The target is a bacterial YbjN domain-containing protein, possibly a single domain of it: MAGFEYLKKFFQSENFRYEEEEGILSFKIQGVNYFAFTNDSPFLQIVIVCNISNKDKTKILEICNELNSDKFVTKFILRGERVWCSYEFNPSEHTSSDEFMAIFSILDKTSDEFLEKMSKL

The starting design is a 91-residue minibinder: NKDGKPTRVEIEPKPLSKSLRIRVYYGDDDPVVWTDYDVKGFDPIVNSLKGKDFSLEDAKKLLKDLGIDPDNAKEEYKKWKKEIIEEIKKQ

Predicted complex (target, then binder):
């Protein structure tokens, strides 16, 4: 909950639009869709969600495992027909706007790596 | 803007993943944004986007050729968002 409030404060200070539904924020940064939530954990999760486009799930899981082994701070999880690229951390009142923007950039770039690997299947 | 009617469409190609990042605008409101993956005919599409006369009508035709109805994009985005929210609640 506290991390949720710091993210909302960042949005308000930067005049970013967001929607809140059932303890989940949905928003767009530079044309990318994100969701943010805690689900009663002490950590804020920020995610990009990728469709797997009917690709073989075994091959998708291999890509997720490769990226999980290779990347800092992000996780790739296959759930149903989607891969979730997740960044988890505990923001504070000292978390700067630059830090939030860096997280969004990391998620965008890292999800693009997933999409590149998926496109070769 | 008019409800359900696009006023601008931006298509940003992502060459490494052969995907298109698509933004559909409804006036000054937040655009509907998504990425279309594994695009068949990617290179011809990128070449057509380099044309100087790529209008709103050209963009809408391209989206329809890809199986994307820009007039339904806002409703499909809302449906997708609700699906994601329900999946998050299960975690």
């Amino acid at each position: 909950m506290a991390g949720f409030e710091y993210l909302k404060k960042f949005f308000q200070s930067e005049n970013f639009r967001y929607e809140e539904e059932e303890g989940i924020l949905s928003f767009k940064i530079q044309g990318v869709n994100y969701f943010a939530f805690t689900n009663d954990s002490p950590f804020l999760q920020i995610v990009i969600v990728c469709n797997i486009s009917n690709k073989d799930k075994t091959k998708i899981l291999e890509i997720c495992n490769e990226l999980n082994s290779d990347k800092f701070v992000t996780k790739f999880i296959l759930r149903g027909e989607r891969v979730w690229c997740s960044y988890e951390f505990n923001p504070s009142e000292h978390t700067s706007s630059d830090e939030f923007m860096a997280i969004f950039s990391i998620l965008d770039k890292t999800s693009d790596e997933f999409l590149e690997k998926m496109s070769k299947l | 803007n008019k409800d359900g009617k696009p006023t601008r469409v931006e298509i940003e190609p992502k060459p490494l993943s052969k995907s298109l990042r698509i933004r559909v605008y409804y006036g000054d409101d937040d655009p509907v944004v998504w990425t279309d993956y594994d695009v068949k005919g990617f290179d011809p599409i990128v070449n057509s986007l380099k044309g100087k006369d790529f209008s709103l009508e050209d963009a809408k035709k391209l989206l329809k050729d890809l199986g994307i109805d820009p007039d339904n994009a806002k409703e499909e985005y809302k449906k997708w968002k609700k699906e994601i929210i329900e999946e998050i609640k299960k975690q």

The site spans target strands bearing hydrophobic I24, F35, F37 and W84, charged loops, and a helical stretch bearing D108, D112, L115 and E116. The binder lays its third helix on the strands and reaches the helical stretch with its own strands and loops. All structures and effects here come from computation, with nothing measured by experiment. Mutations are always in the binder, and the starting design is our first lead.

Is K14→F + R21→H + I85→Y worth pursuing?

Prediction: No, it binds far worse. No reliable bound arrangement emerges. Binder K14 and R21 had formed salt bridges with the target's acidic helix, while I85 rested on target E21 and I24. Lost charge or added bulk could be responsible.

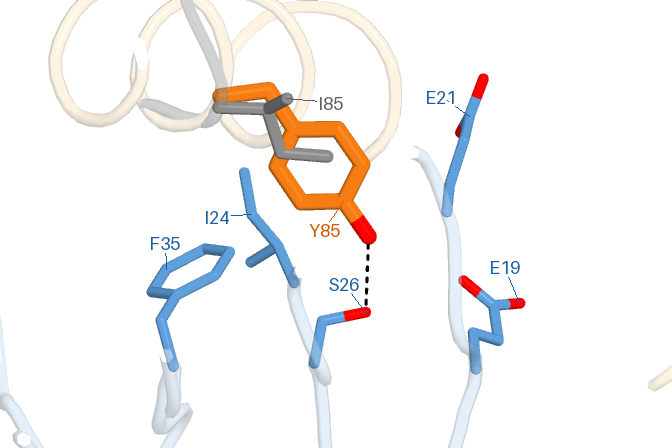
I85→Y near target E21, I24 and F35, with the old side chain gray, the new one orange and target residues blue. Throughout, dashed lines are the polar contacts of just the one model drawn; the text counts only contacts that most of the models share.

Does E83→D bind more tightly or more loosely?

Prediction: Neither; it binds about as well. The shorter acid in helix 3 still pairs with target R82, so either length appears to serve.

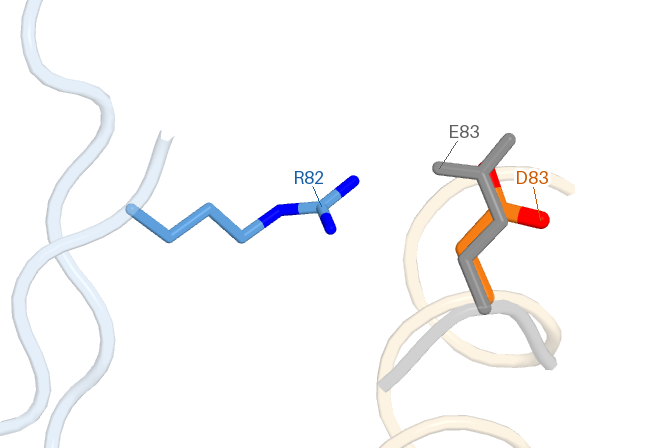
E83→D beside target R82.

How does R21→K + Y37→L + Q91→Y affect the favourability of binding?

Prediction: It goes down. On strand 2, K21 keeps the salt bridge to target D108 but loses D112. Loop residue L37 holds target L115 and M118 but lets go of N51. These losses may outweigh terminal Y91's new packing on target F37, I77 and W84.

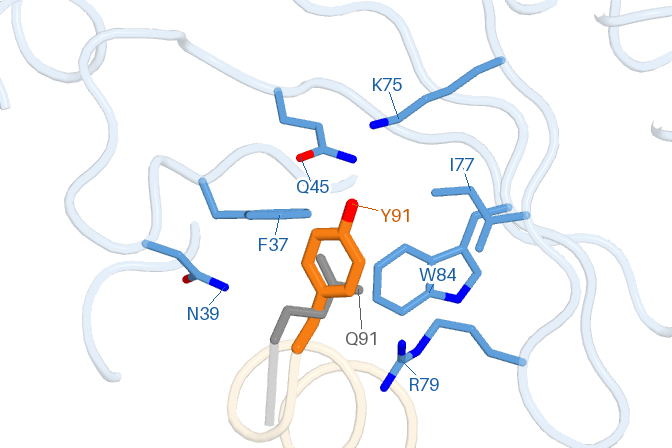
Q91→Y among target F37, I77, R79 and W84.

Is W80→H a weaker or stronger partner?

Prediction: Weaker, it appears. The tryptophan in helix 3 covered target N33 and F35; histidine instead hydrogen-bonds to target R82. Binder Y77 also shifts from target K28 to N33. A small polar ring seems a poor substitute for a broad aromatic surface.

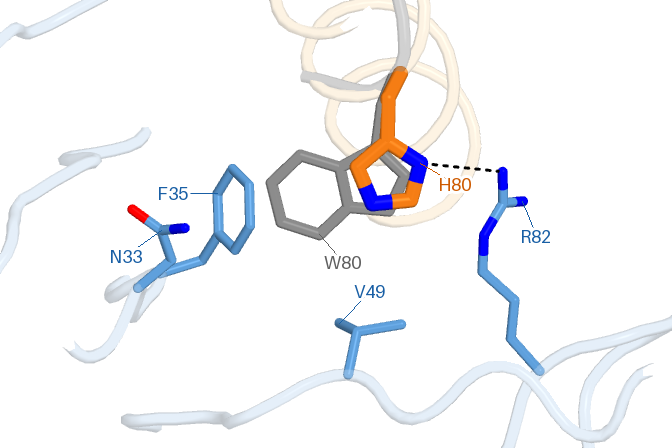
W80→H near target N33, F35 and R82.

Is there anything to gain from T35→S + D38→N + K89→S?

Prediction: No, it binds worse. Neutralizing loop residue D38 removes its salt bridge to target K55, and serine at 89 cannot pair with target E22. Position 35 makes only glancing contact either way, so the lost charge pairs are the likelier cause.

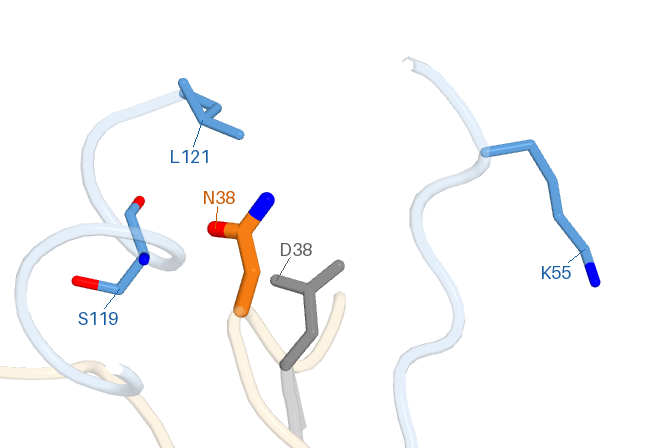
D38→N near target K55 and S119.

Does R21→K + Y77→V + K81→R + E87→S tighten or loosen binding?

Prediction: It loosens it greatly. The mutant has no dependable placement on the target. Besides R21's salt bridges, three helix 3 contacts are disturbed together: Y77 with target K28, K81 with target E19 and F35, and E87 with target W84. We cannot single one out.

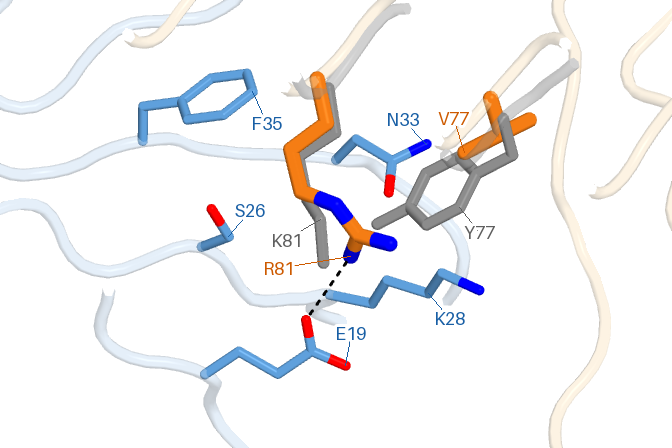
K81→R and Y77→V near target E19, K28 and F35.

What does E86→K do to the favourability of binding?

Prediction: It is essentially unaffected. Binder E86 in helix 3 sat near the like charge of target E22, but lysine finds no lasting partner. Binder K89 meanwhile loses its salt bridge to E22, perhaps offsetting any relief.

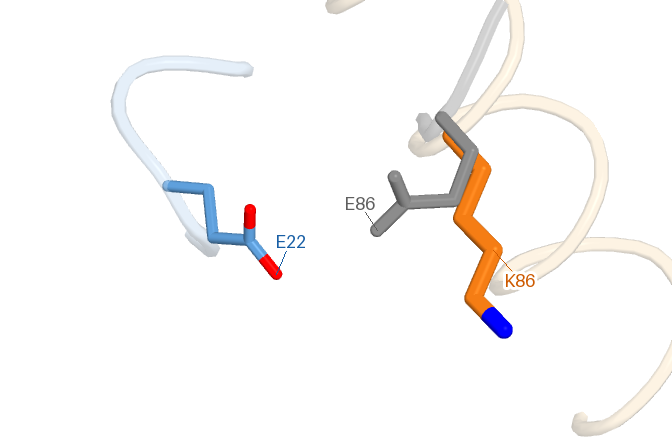
E86→K beside target E22.

Does L16→A + Y77→W + K82→M make a weaker or stronger partner?

Prediction: Apparently neither. Alanine in the loop still touches target E116, and tryptophan still lies against target K28, though without tyrosine's hydrogen bond. Position 82 hardly engages the target before or after. With most packing preserved, we keep the starting design.

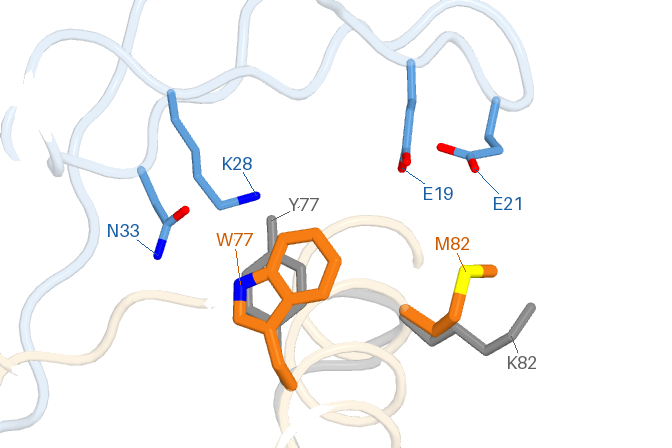
Y77→W and K82→M near target E21, K28 and N33.

Is R21→Y + D30→L + E83→W + E87→A worth taking further?

Prediction: No, it binds far worse. The complex cannot be modelled with confidence. The mutations remove binder R21's salt bridges, D30's to target R17 and E83's to target R82, and trim the side chain resting on target W84. So much lost charge pairing is a plausible explanation.

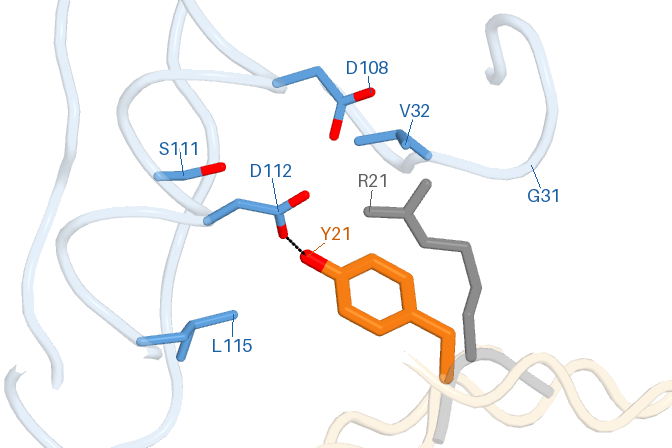
R21→Y near target G31, D108 and D112.

Does R23→Y hold the target more tightly or more loosely?

Prediction: More tightly. On strand 2, arginine hydrogen-bonded to the backbone of target Q30. Tyrosine instead packs on target G31, as binder R21 now does too, while Y77 leaves target K28. Glycine's exposed backbone probably suits a flat ring. This mutant becomes the current lead.

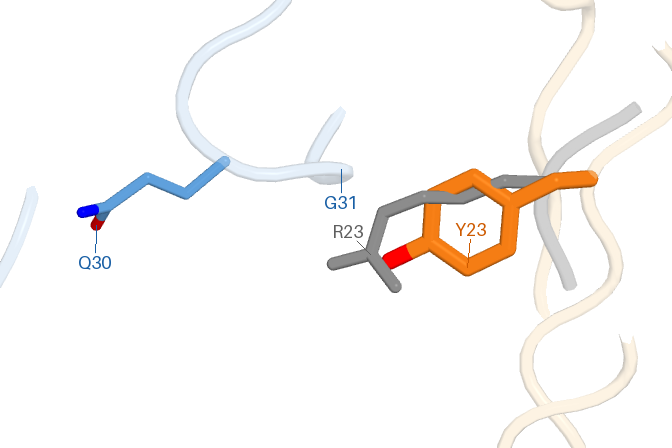
R23→Y beside target Q30 and G31.

How does the favourability of binding respond to T35→N?

Prediction: It goes down. On strand 3, threonine had no stable target contact, and asparagine only brushes target N33, to which binder Y77 gains a hydrogen bond. These contacts do not explain the decline.

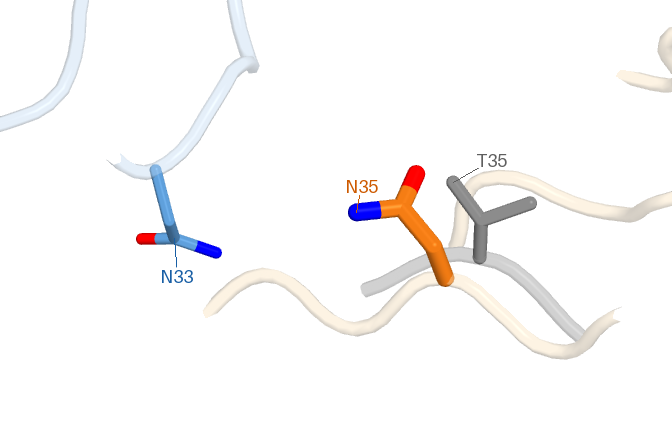
T35→N beside target N33.

Is N1→G + L16→K + P44→K + E86→D the weaker or stronger partner?

Prediction: Stronger, it appears. Where leucine only skimmed the target helix, K16 packs on its E116 and hydrogen-bonds through backbone to its S119. A positive side chain should suit this acidic surface. Positions 1 and 44 stay clear of the target, and D86 remains near target E22. Binder D29 also gains a salt bridge to target R17, while D30 switches to target K28. K16 is a plausible contributor, but is not tested alone. All four mutations carry forward.

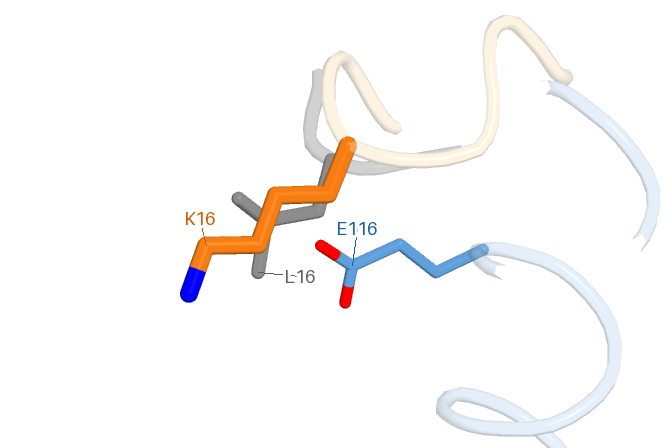
L16→K beside target E116.

Does D29→E + I85→D + Q91→R merit pursuing?

Prediction: No, it binds far worse. Loop residue E29 loses the salt bridge to target R17. D85 gives up packing on target F35 and brings negative charge to target E21, while R91, despite a hydrogen bond to target Q45, brings positive charge to target R79. Repulsion and lost hydrophobic contact probably combine.

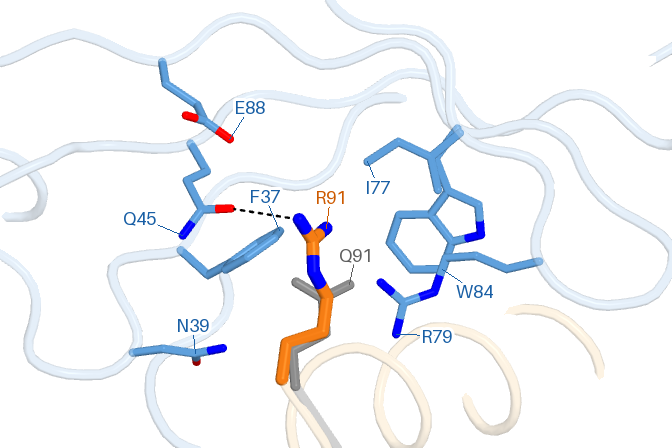
Q91→R near target Q45, R79 and W84.

Is binding tighter or looser with W34→F + T35→N + D36→L?

Prediction: Tighter than with the current lead. On strand 3, N35 now hydrogen-bonds to the backbone of target G31, though F34 and L36 make no sustained target contact. Binder Y37 gains a backbone hydrogen bond to target S53 and leaves M118. T35→N was unfavourable alone in an earlier lead, so its surroundings seem to matter, perhaps by repositioning the strand. All three mutations join the lead.

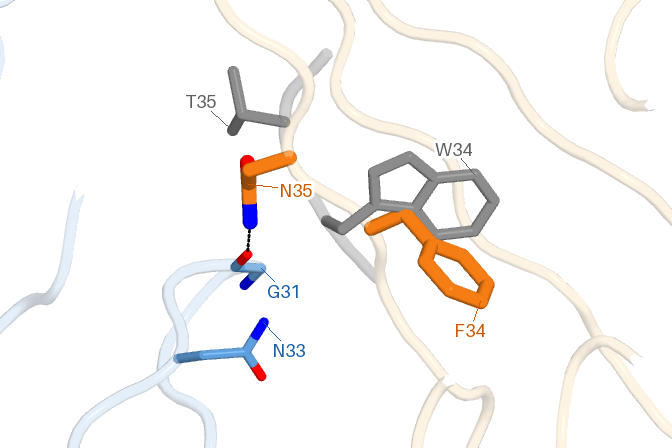
T35→N and W34→F near target G31 and N33.

How is the favourability of binding affected by K14→L?

Prediction: It hardly moves. Strand 1 loses its salt bridge to target D112, and binder K16 and S17 lose their packing on target E116. These contacts appear dispensable here, but the lead keeps K14.

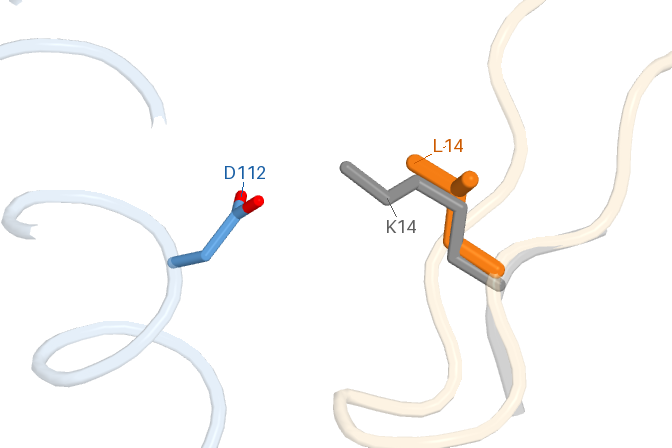
K14→L beside target D112.

Does K89→E give the target a weaker or stronger partner?

Prediction: Apparently neither. Near the end of helix 3, a salt bridge to target E22 becomes a like-charge encounter, although packing persists and binder D86 no longer crowds E22. This pair seems to matter little, and the lead is unchanged.

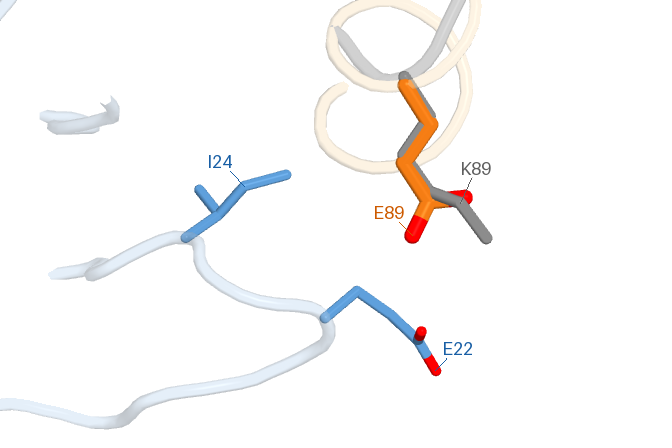
K89→E near target E22 and I24.

The best design carries N1→G + L16→K + R23→Y + W34→F + T35→N + D36→L + P44→K + E86→D and is predicted to bind far better than the start, with a confidently modelled interface: GKDGKPTRVEIEPKPKSKSLRIYVYYGDDDPVVFNLYDVKGFDKIVNSLKGKDFSLEDAKKLLKDLGIDPDNAKEEYKKWKKEIIDEIKKQ

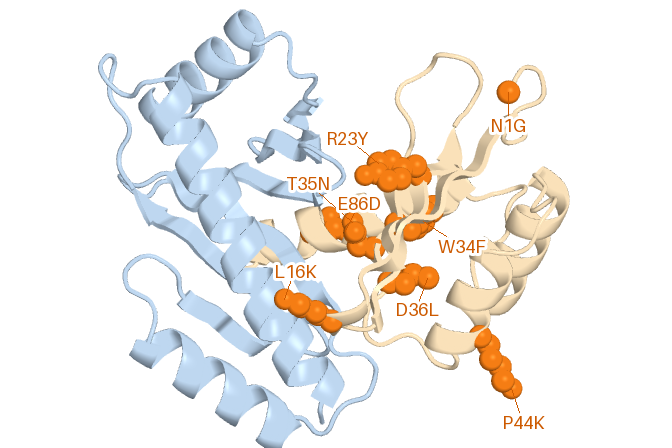
The whole final complex, with the target pale blue, the binder pale orange and side chains that differ from the start as orange spheres.

What, then, does this target want? The predictions favor a helix that covers its hydrophobic strands, with a large aromatic at binder position 80 and isoleucines at 84, 85 and 88, although 84 and 88 are never varied. They favor tyrosine at 23 against target G31, where binder R21 ends up hydrogen-bonding to the backbone. Lysine at 16 and the F34, N35, L36 stretch are favored as parts of their respective combinations.

Around this core, the favored designs keep binder Y37 on target L115, acids at 30, 38 and 83 facing target R17, K55 and R82, and K81 facing target E19. The salt bridges from binder 14 and 89 appear optional. The predictions argue against shrinking W80 to histidine, removing several charge pairs at once, and combining an acid at 85 with a base at 91, where each meets a like charge on the target.